Side-chain replacements in a nanobody designed against an Mth938-like domain-containing protein

The binder covers a surface of the Mth938-like domain-containing protein where helices lie beside a strand, and where exposed hydrophobic side chains are bordered by charged ones. All structures and binding effects described here come from computer modelling, not from measurement.

Target sequence: MIESYSFGSMVIDGKEYTSDLIIYPDHTQDSWWRKEGHRLDIEDIKEILEAKPEVLVVGTGASGLVEIPEETEKHIRSKGIRLIVQKSEEAYKTFNALSKSKKVIGAFHLTC

Starting nanobody sequence: EVQLVESGGGLVQAGGSLRLSCVASGITSGLDHMAWYRQPPGNERDWVATIIEDFTAYADSVKGRFTVSRDNAKNTLYLQMNSLEPEDTATYYCWDNDRRIWGQGTLVTVSS

Residues are numbered sequentially along each chain, without an antibody numbering scheme. In the starting model, the nanobody's Asp32, Glu53 and Asp98 form salt bridges with target Arg82, while its Tyr37, Trp47 and Thr50 hydrogen-bond to target Glu90. Each trial modifies the incumbent, the best design so far, and is compared with it.

Trial 1 makes the CDR2 replacement Phe55→Tyr, which underperforms in silico. Phenylalanine rests on the target's helical residues Ala97 and Leu98, whereas tyrosine lies against Lys93 and Ala97. Binder Trp47 also loses its packing on Lys93. The added hydroxyl may draw the ring away from a favorable hydrophobic contact with Leu98.

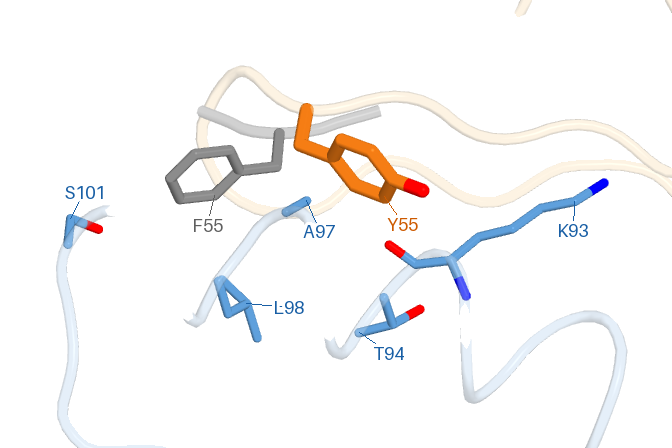
Phe55→Tyr beside target Lys93, Ala97 and Leu98, with the old side chain in gray, the new one in orange and target residues in blue. Each close-up shows one of several predicted models, with close polar atoms joined by dashes; the description keeps to bonds found in a majority of the models.

Trial 2 combines Asp32→Phe in CDR1 with Tyr58→Phe in CDR2, and the variant is predicted to bind far more weakly. It cannot be placed reliably on the target. Tyr58 hydrogen-bonds to target Lys93 through its backbone, which phenylalanine could also do, so the loss of the charge that pairs with target Arg82 is the likelier cause.

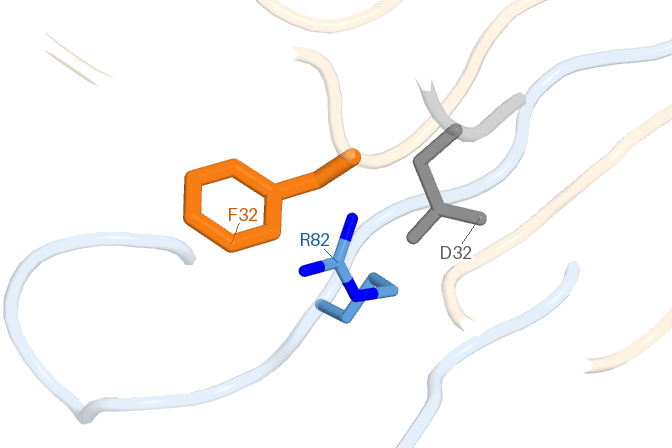
Asp32→Phe near target Arg82.

Trial 3 pairs Ile52→Val in CDR2 with Asp98→Ser in CDR3 and underperforms in silico. Isoleucine packs against target Arg82 and Ile84, while the shorter valine meets Ile84 and Leu98. Serine gives up the aspartate's salt bridge to Arg82 and finds no stable partner. Either change could account for the decline.

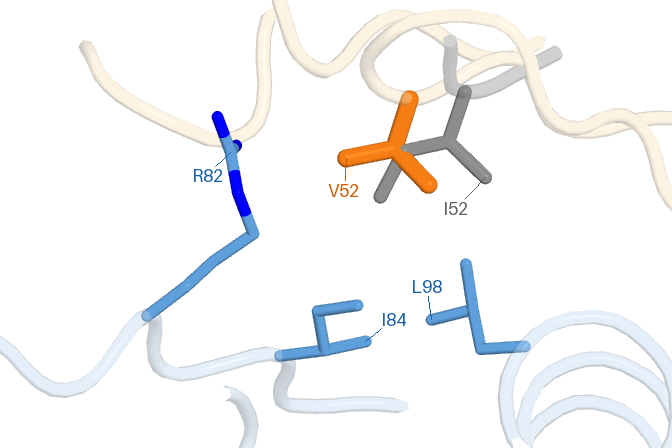
Ile52→Val with target Arg82, Ile84 and Leu98.

In trial 4, Asn97→Tyr in CDR3 yields much weaker predicted binding. The asparagine only grazes target Leu83 and Val85, and the tyrosine variant has no dependable bound arrangement. A large ring may be hard to accommodate at this edge of the interface.

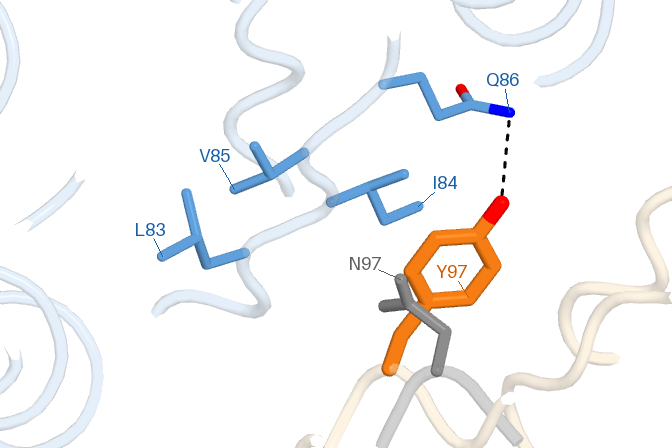
Asn97→Tyr alongside target residues Leu83 to Gln86.

Trial 5 introduces Glu53→Asp in CDR2 and Asp98→Ala in CDR3, leaving predicted binding essentially unchanged. Glutamate bridges to both Arg82 and Lys102 of the target, but the shorter aspartate reaches only Arg82. Alanine makes no lasting contact. The salt bridge from binder Asp98 thus appears dispensable, which casts more suspicion on the valine in trial 3. The starting design remains the incumbent.

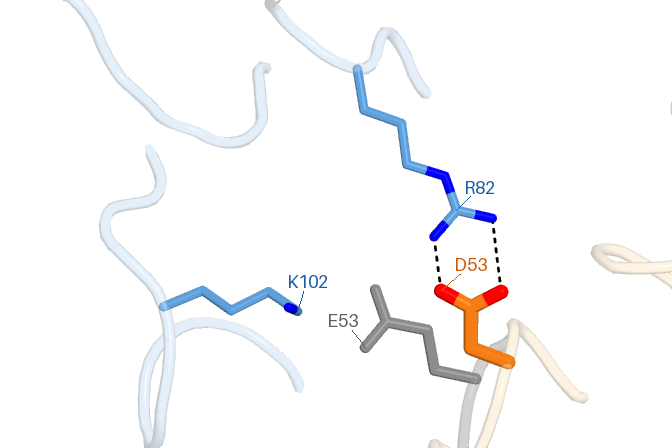
Glu53→Asp with target Arg82 and Lys102.

Trial 6 tests Ala59→Trp in CDR2, and the result is weaker predicted binding. Alanine lightly brushes target Lys93, whereas tryptophan packs against Glu89. The new contact brings no benefit, perhaps because a bulky, largely nonpolar ring is a poor neighbor for an exposed carboxylate.

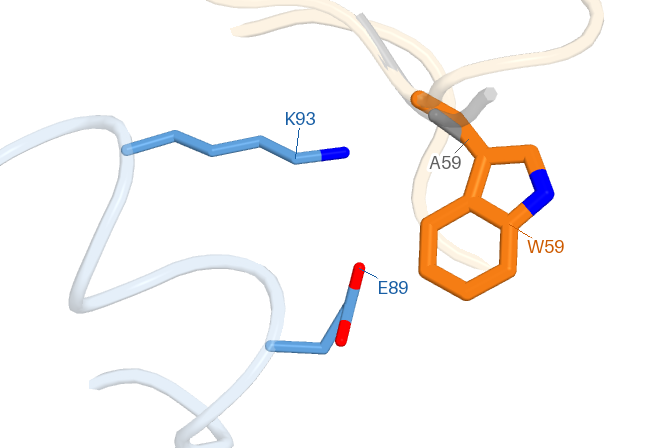
Ala59→Trp near target Glu89 and Lys93.

Trial 7, with Asp54→Glu in CDR2 and Arg100→Lys in CDR3, outperforms the incumbent in silico. Neither acid at position 54 holds a contact with the target. Arginine packs on target Glu73 and forms a salt bridge with it, and lysine does neither consistently in this model. Elsewhere, binder Ala57 gains packing on target Lys93, while binder His33 loses its packing on Ile84. These contacts do not readily explain the gain, and neither replacement can be credited alone. Both are carried forward.

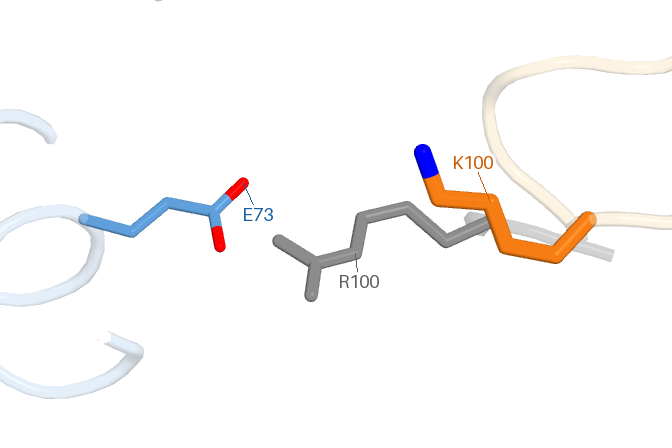
Arg100→Lys near target Glu73.

Trial 8 brings together Asp32→Leu and Phe55→Tyr and underperforms by a wide margin in silico. In the incumbent, Asp32 pairs with target Arg82, and Phe55 lies against target Ala97, Leu98 and Lys102. No trustworthy complex emerges for the variant. Tyrosine alone cost less in trial 1, suggesting that the missing charge at position 32 adds to the damage.

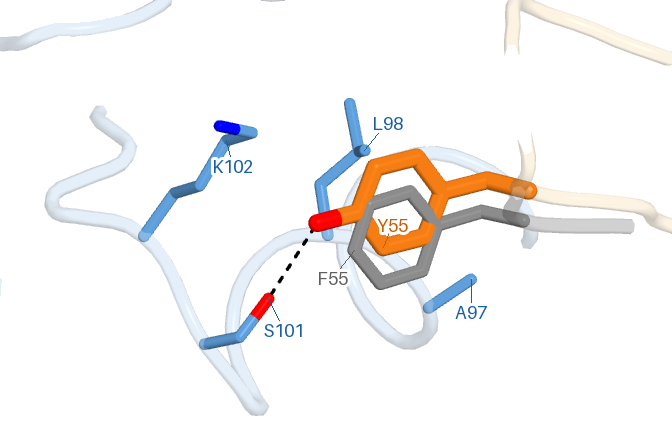
Phe55→Tyr with target Ala97, Leu98, Ser101 and Lys102.

In trial 9, Ile52→Tyr and Ala59→Ser lead to far weaker predicted binding. Ile52 sits against target Ile84 and Ala59 just touches target Lys93, but the variant's position on the target is uncertain. Crowding by the tyrosine seems a more plausible cause than the small serine, although the two are not separated.

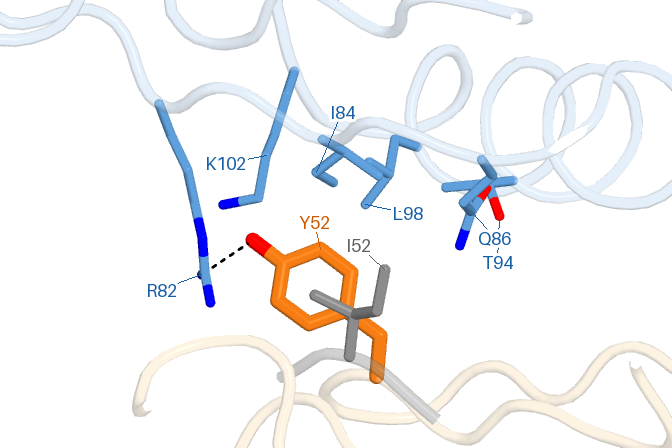
Ile52→Tyr among target Arg82, Ile84, Thr94 and Leu98.

Trial 10 combines Asp32→Tyr with Phe55→Tyr and is predicted to bind much more weakly. Once more the model finds no convincing placement. Tyrosine at position 32 can hydrogen-bond but cannot reproduce a salt bridge to target Arg82, consistent with a need for negative charge there.

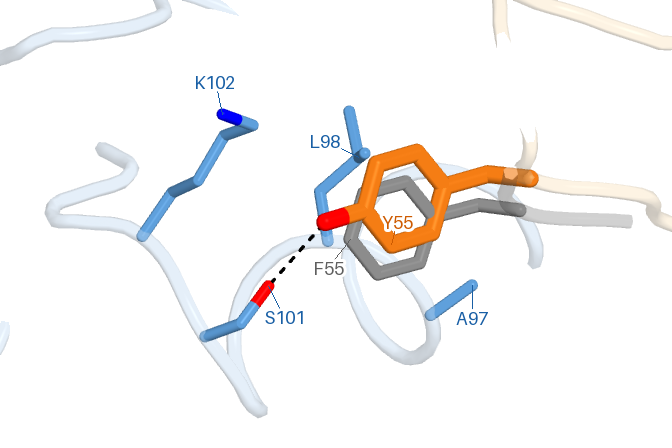
Phe55→Tyr near target Ala97, Leu98, Ser101 and Lys102.

Trial 11 returns to Asn97→Tyr, now on the newer incumbent, and it strongly underperforms in silico. Here asparagine has no persistent target contact, while tyrosine packs on target Gln86 and hydrogen-bonds to Glu90. Binder Lys100 also gains a salt bridge to target Glu73. The added contacts do not explain the decline, though the ring may intrude on the polar network around Glu90.

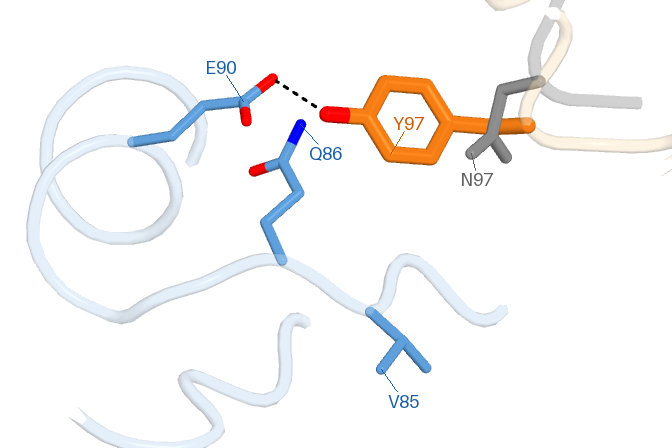
Asn97→Tyr with target Val85, Gln86 and Glu90.

Trial 12 joins Phe55→Tyr to Ala59→Lys and performs on a par with the incumbent in silico. Tyrosine keeps the packing on target Ala97 and Leu98, loses that on Lys102 and hydrogen-bonds to Ser101. Lysine trades alanine's faint contact with target Lys93 for a salt bridge to Glu89. Binder His33 gains a hydrogen bond to target Gln86, and binder Asp46 takes the place of Asp60 as the like charge near Glu89. The lysine may offset a cost of the tyrosine, but it is not tested alone, and neither is kept.

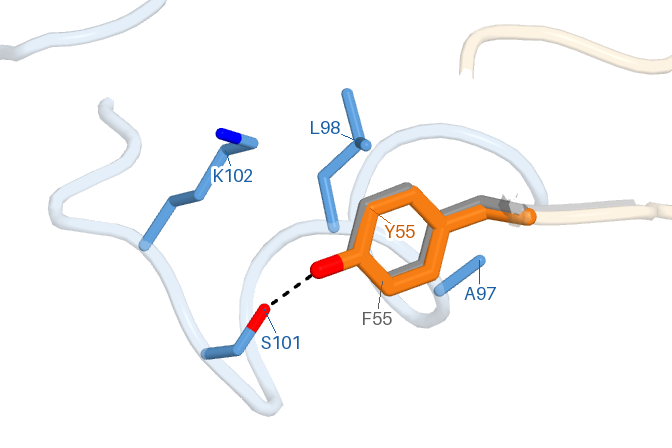
Phe55→Tyr beside target Ala97, Leu98, Ser101 and Lys102.

With Ile52→Val and Glu54→Asp, trial 13 is predicted to bind more weakly. Isoleucine's packing on target Ile84 gives way to glancing contacts with Arg82, Ile84 and Thr94. Position 54 stays clear of the target, and binder Lys100 gains a salt bridge to Glu73. As in trial 3, valine may be too short to fill the site, although the reversion at position 54 could also contribute.

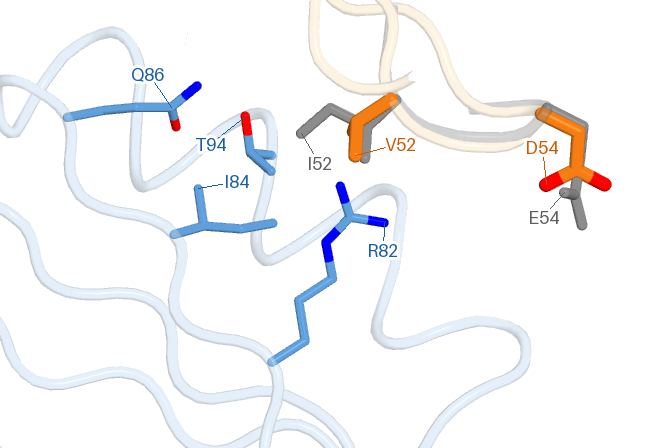
Ile52→Val and Glu54→Asp, with target Arg82, Ile84, Gln86 and Thr94.

Trial 14 makes the CDR2 replacement Ala57→Leu, which is predicted to bind more tightly. Alanine packs only on target Lys93, whereas leucine extends to Thr94 as well, probably covering the nonpolar parts of both helical side chains. Binder His33 now packs on target Ile84 and hydrogen-bonds to Gln86, and binder Trp47 gains packing on Glu89. Binder Ile52 moves off Ile84 and rests on target Leu98. This variant becomes the incumbent.

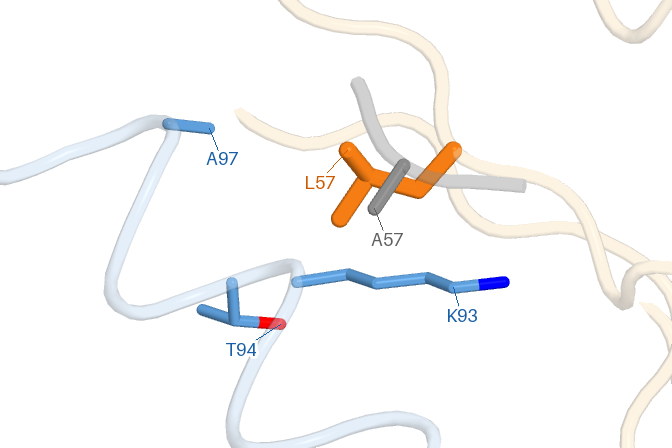
Ala57→Leu with target Lys93, Thr94 and Ala97.

Trial 15 introduces Glu53→Tyr and Phe55→Trp, and predicted binding falls sharply. In the incumbent, Glu53 bridges to target Arg82 and Lys102, and Phe55 packs on target Ala97, Leu98 and Lys100. The variant has no reliable docking position. Losing the acid, enlarging the ring or both could be responsible.

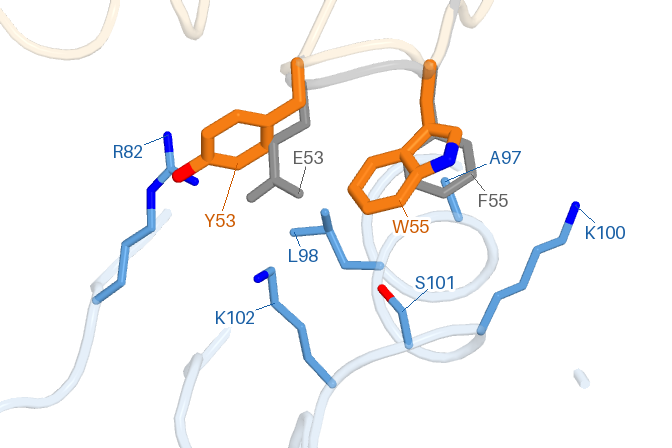
Phe55→Trp and Glu53→Tyr laid onto the incumbent's pose, with target Arg82, Ala97, Leu98 and Lys102.

Trial 16, carrying Ile52→Trp and Ala59→His, greatly underperforms in silico. Ile52 packs on target Leu98, and Ala59 skims target Glu89 and Lys93, but the variant cannot be positioned with confidence. Together with trial 9, this suggests too little room for an aromatic ring at position 52, though position 59 changes in both trials.

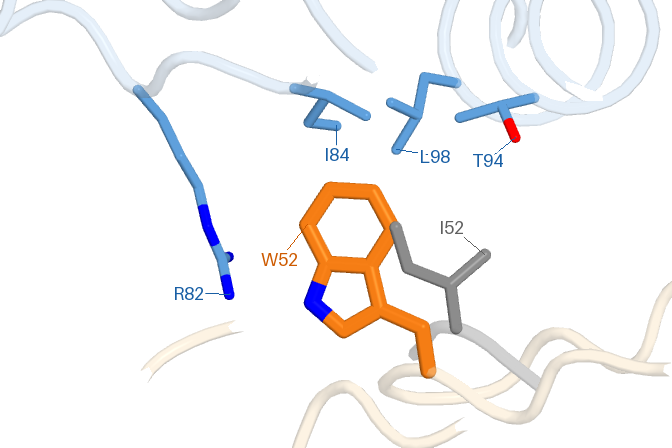
Ile52→Trp among target Arg82, Ile84, Thr94 and Leu98.

Trial 17 pairs Phe55→Lys with Lys100→Arg and is predicted to bind more weakly. Lysine at position 55 keeps the contact with target Ala97 but loses those with target Leu98 and Lys100. Arginine preserves the salt bridge to target Glu73, without the lysine's close approach to the like-charged Arg77. Binder Leu57 gains packing on target Ala97, while the binder's His33 loses its hydrogen bond to Gln86 and its Trp47 leaves Glu89. Poorer coverage of the hydrophobic patch is a plausible cause, but it is not isolated.

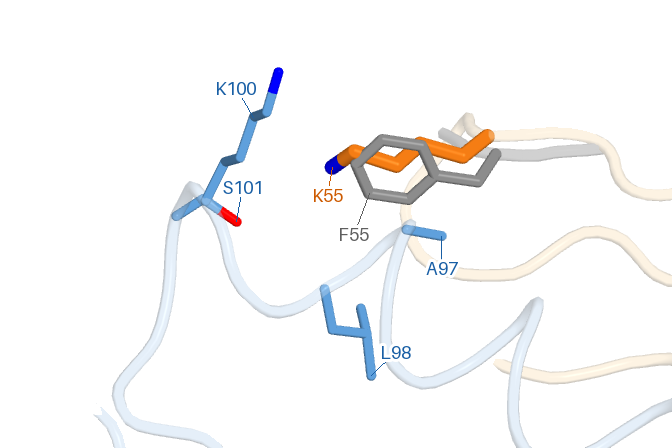
Phe55→Lys with target Ala97, Leu98, Lys100 and Ser101.

The best design overall is that of trial 14, which carries Asp54→Glu, Ala57→Leu and Arg100→Lys. It far outperforms the starting nanobody in silico, and its interface is modelled with confidence.

Final nanobody sequence: EVQLVESGGGLVQAGGSLRLSCVASGITSGLDHMAWYRQPPGNERDWVATIIEEFTLYADSVKGRFTVSRDNAKNTLYLQMNSLEPEDTATYYCWDNDRKIWGQGTLVTVSS

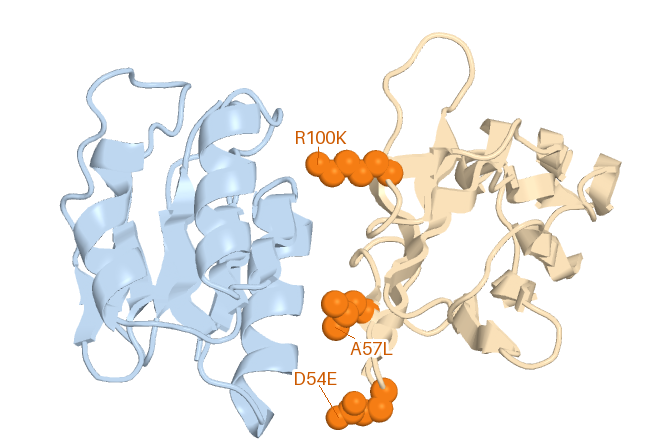
The final complex, with the target in pale blue, the binder in pale orange and the side chains that differ from the start as orange spheres.

Against this target, the predictions favor acids facing Arg82 and nonpolar side chains of suitable size along the neighboring helix. Binder position 32 appears to need its negative charge, although it is never changed alone. Position 53 tolerates glutamate or aspartate, and the acid at position 98 seems optional. Along the helix, the models favor leucine at binder position 57 over target Lys93 and Thr94, phenylalanine at 55 over target Ala97 and Leu98, and isoleucine at 52. Glutamate at 54 and lysine at 100 are favored as a pair, for reasons the contacts leave open.

Untested positions supply the rest of the modelled interface. The binder's Tyr37, Trp47 and Thr50 hydrogen-bond to target Glu90, its His33 meets Ile84 and Gln86, and its Glu44 and Asp60 pair with Lys87 and Lys93, respectively. The predictions argue against tyrosine at binder position 97 and tryptophan at 59 and, less directly, against neutralizing position 32, putting valine or an aromatic ring at 52, or placing lysine at 55. Additional contacts help only where the side chain suits the surface it meets.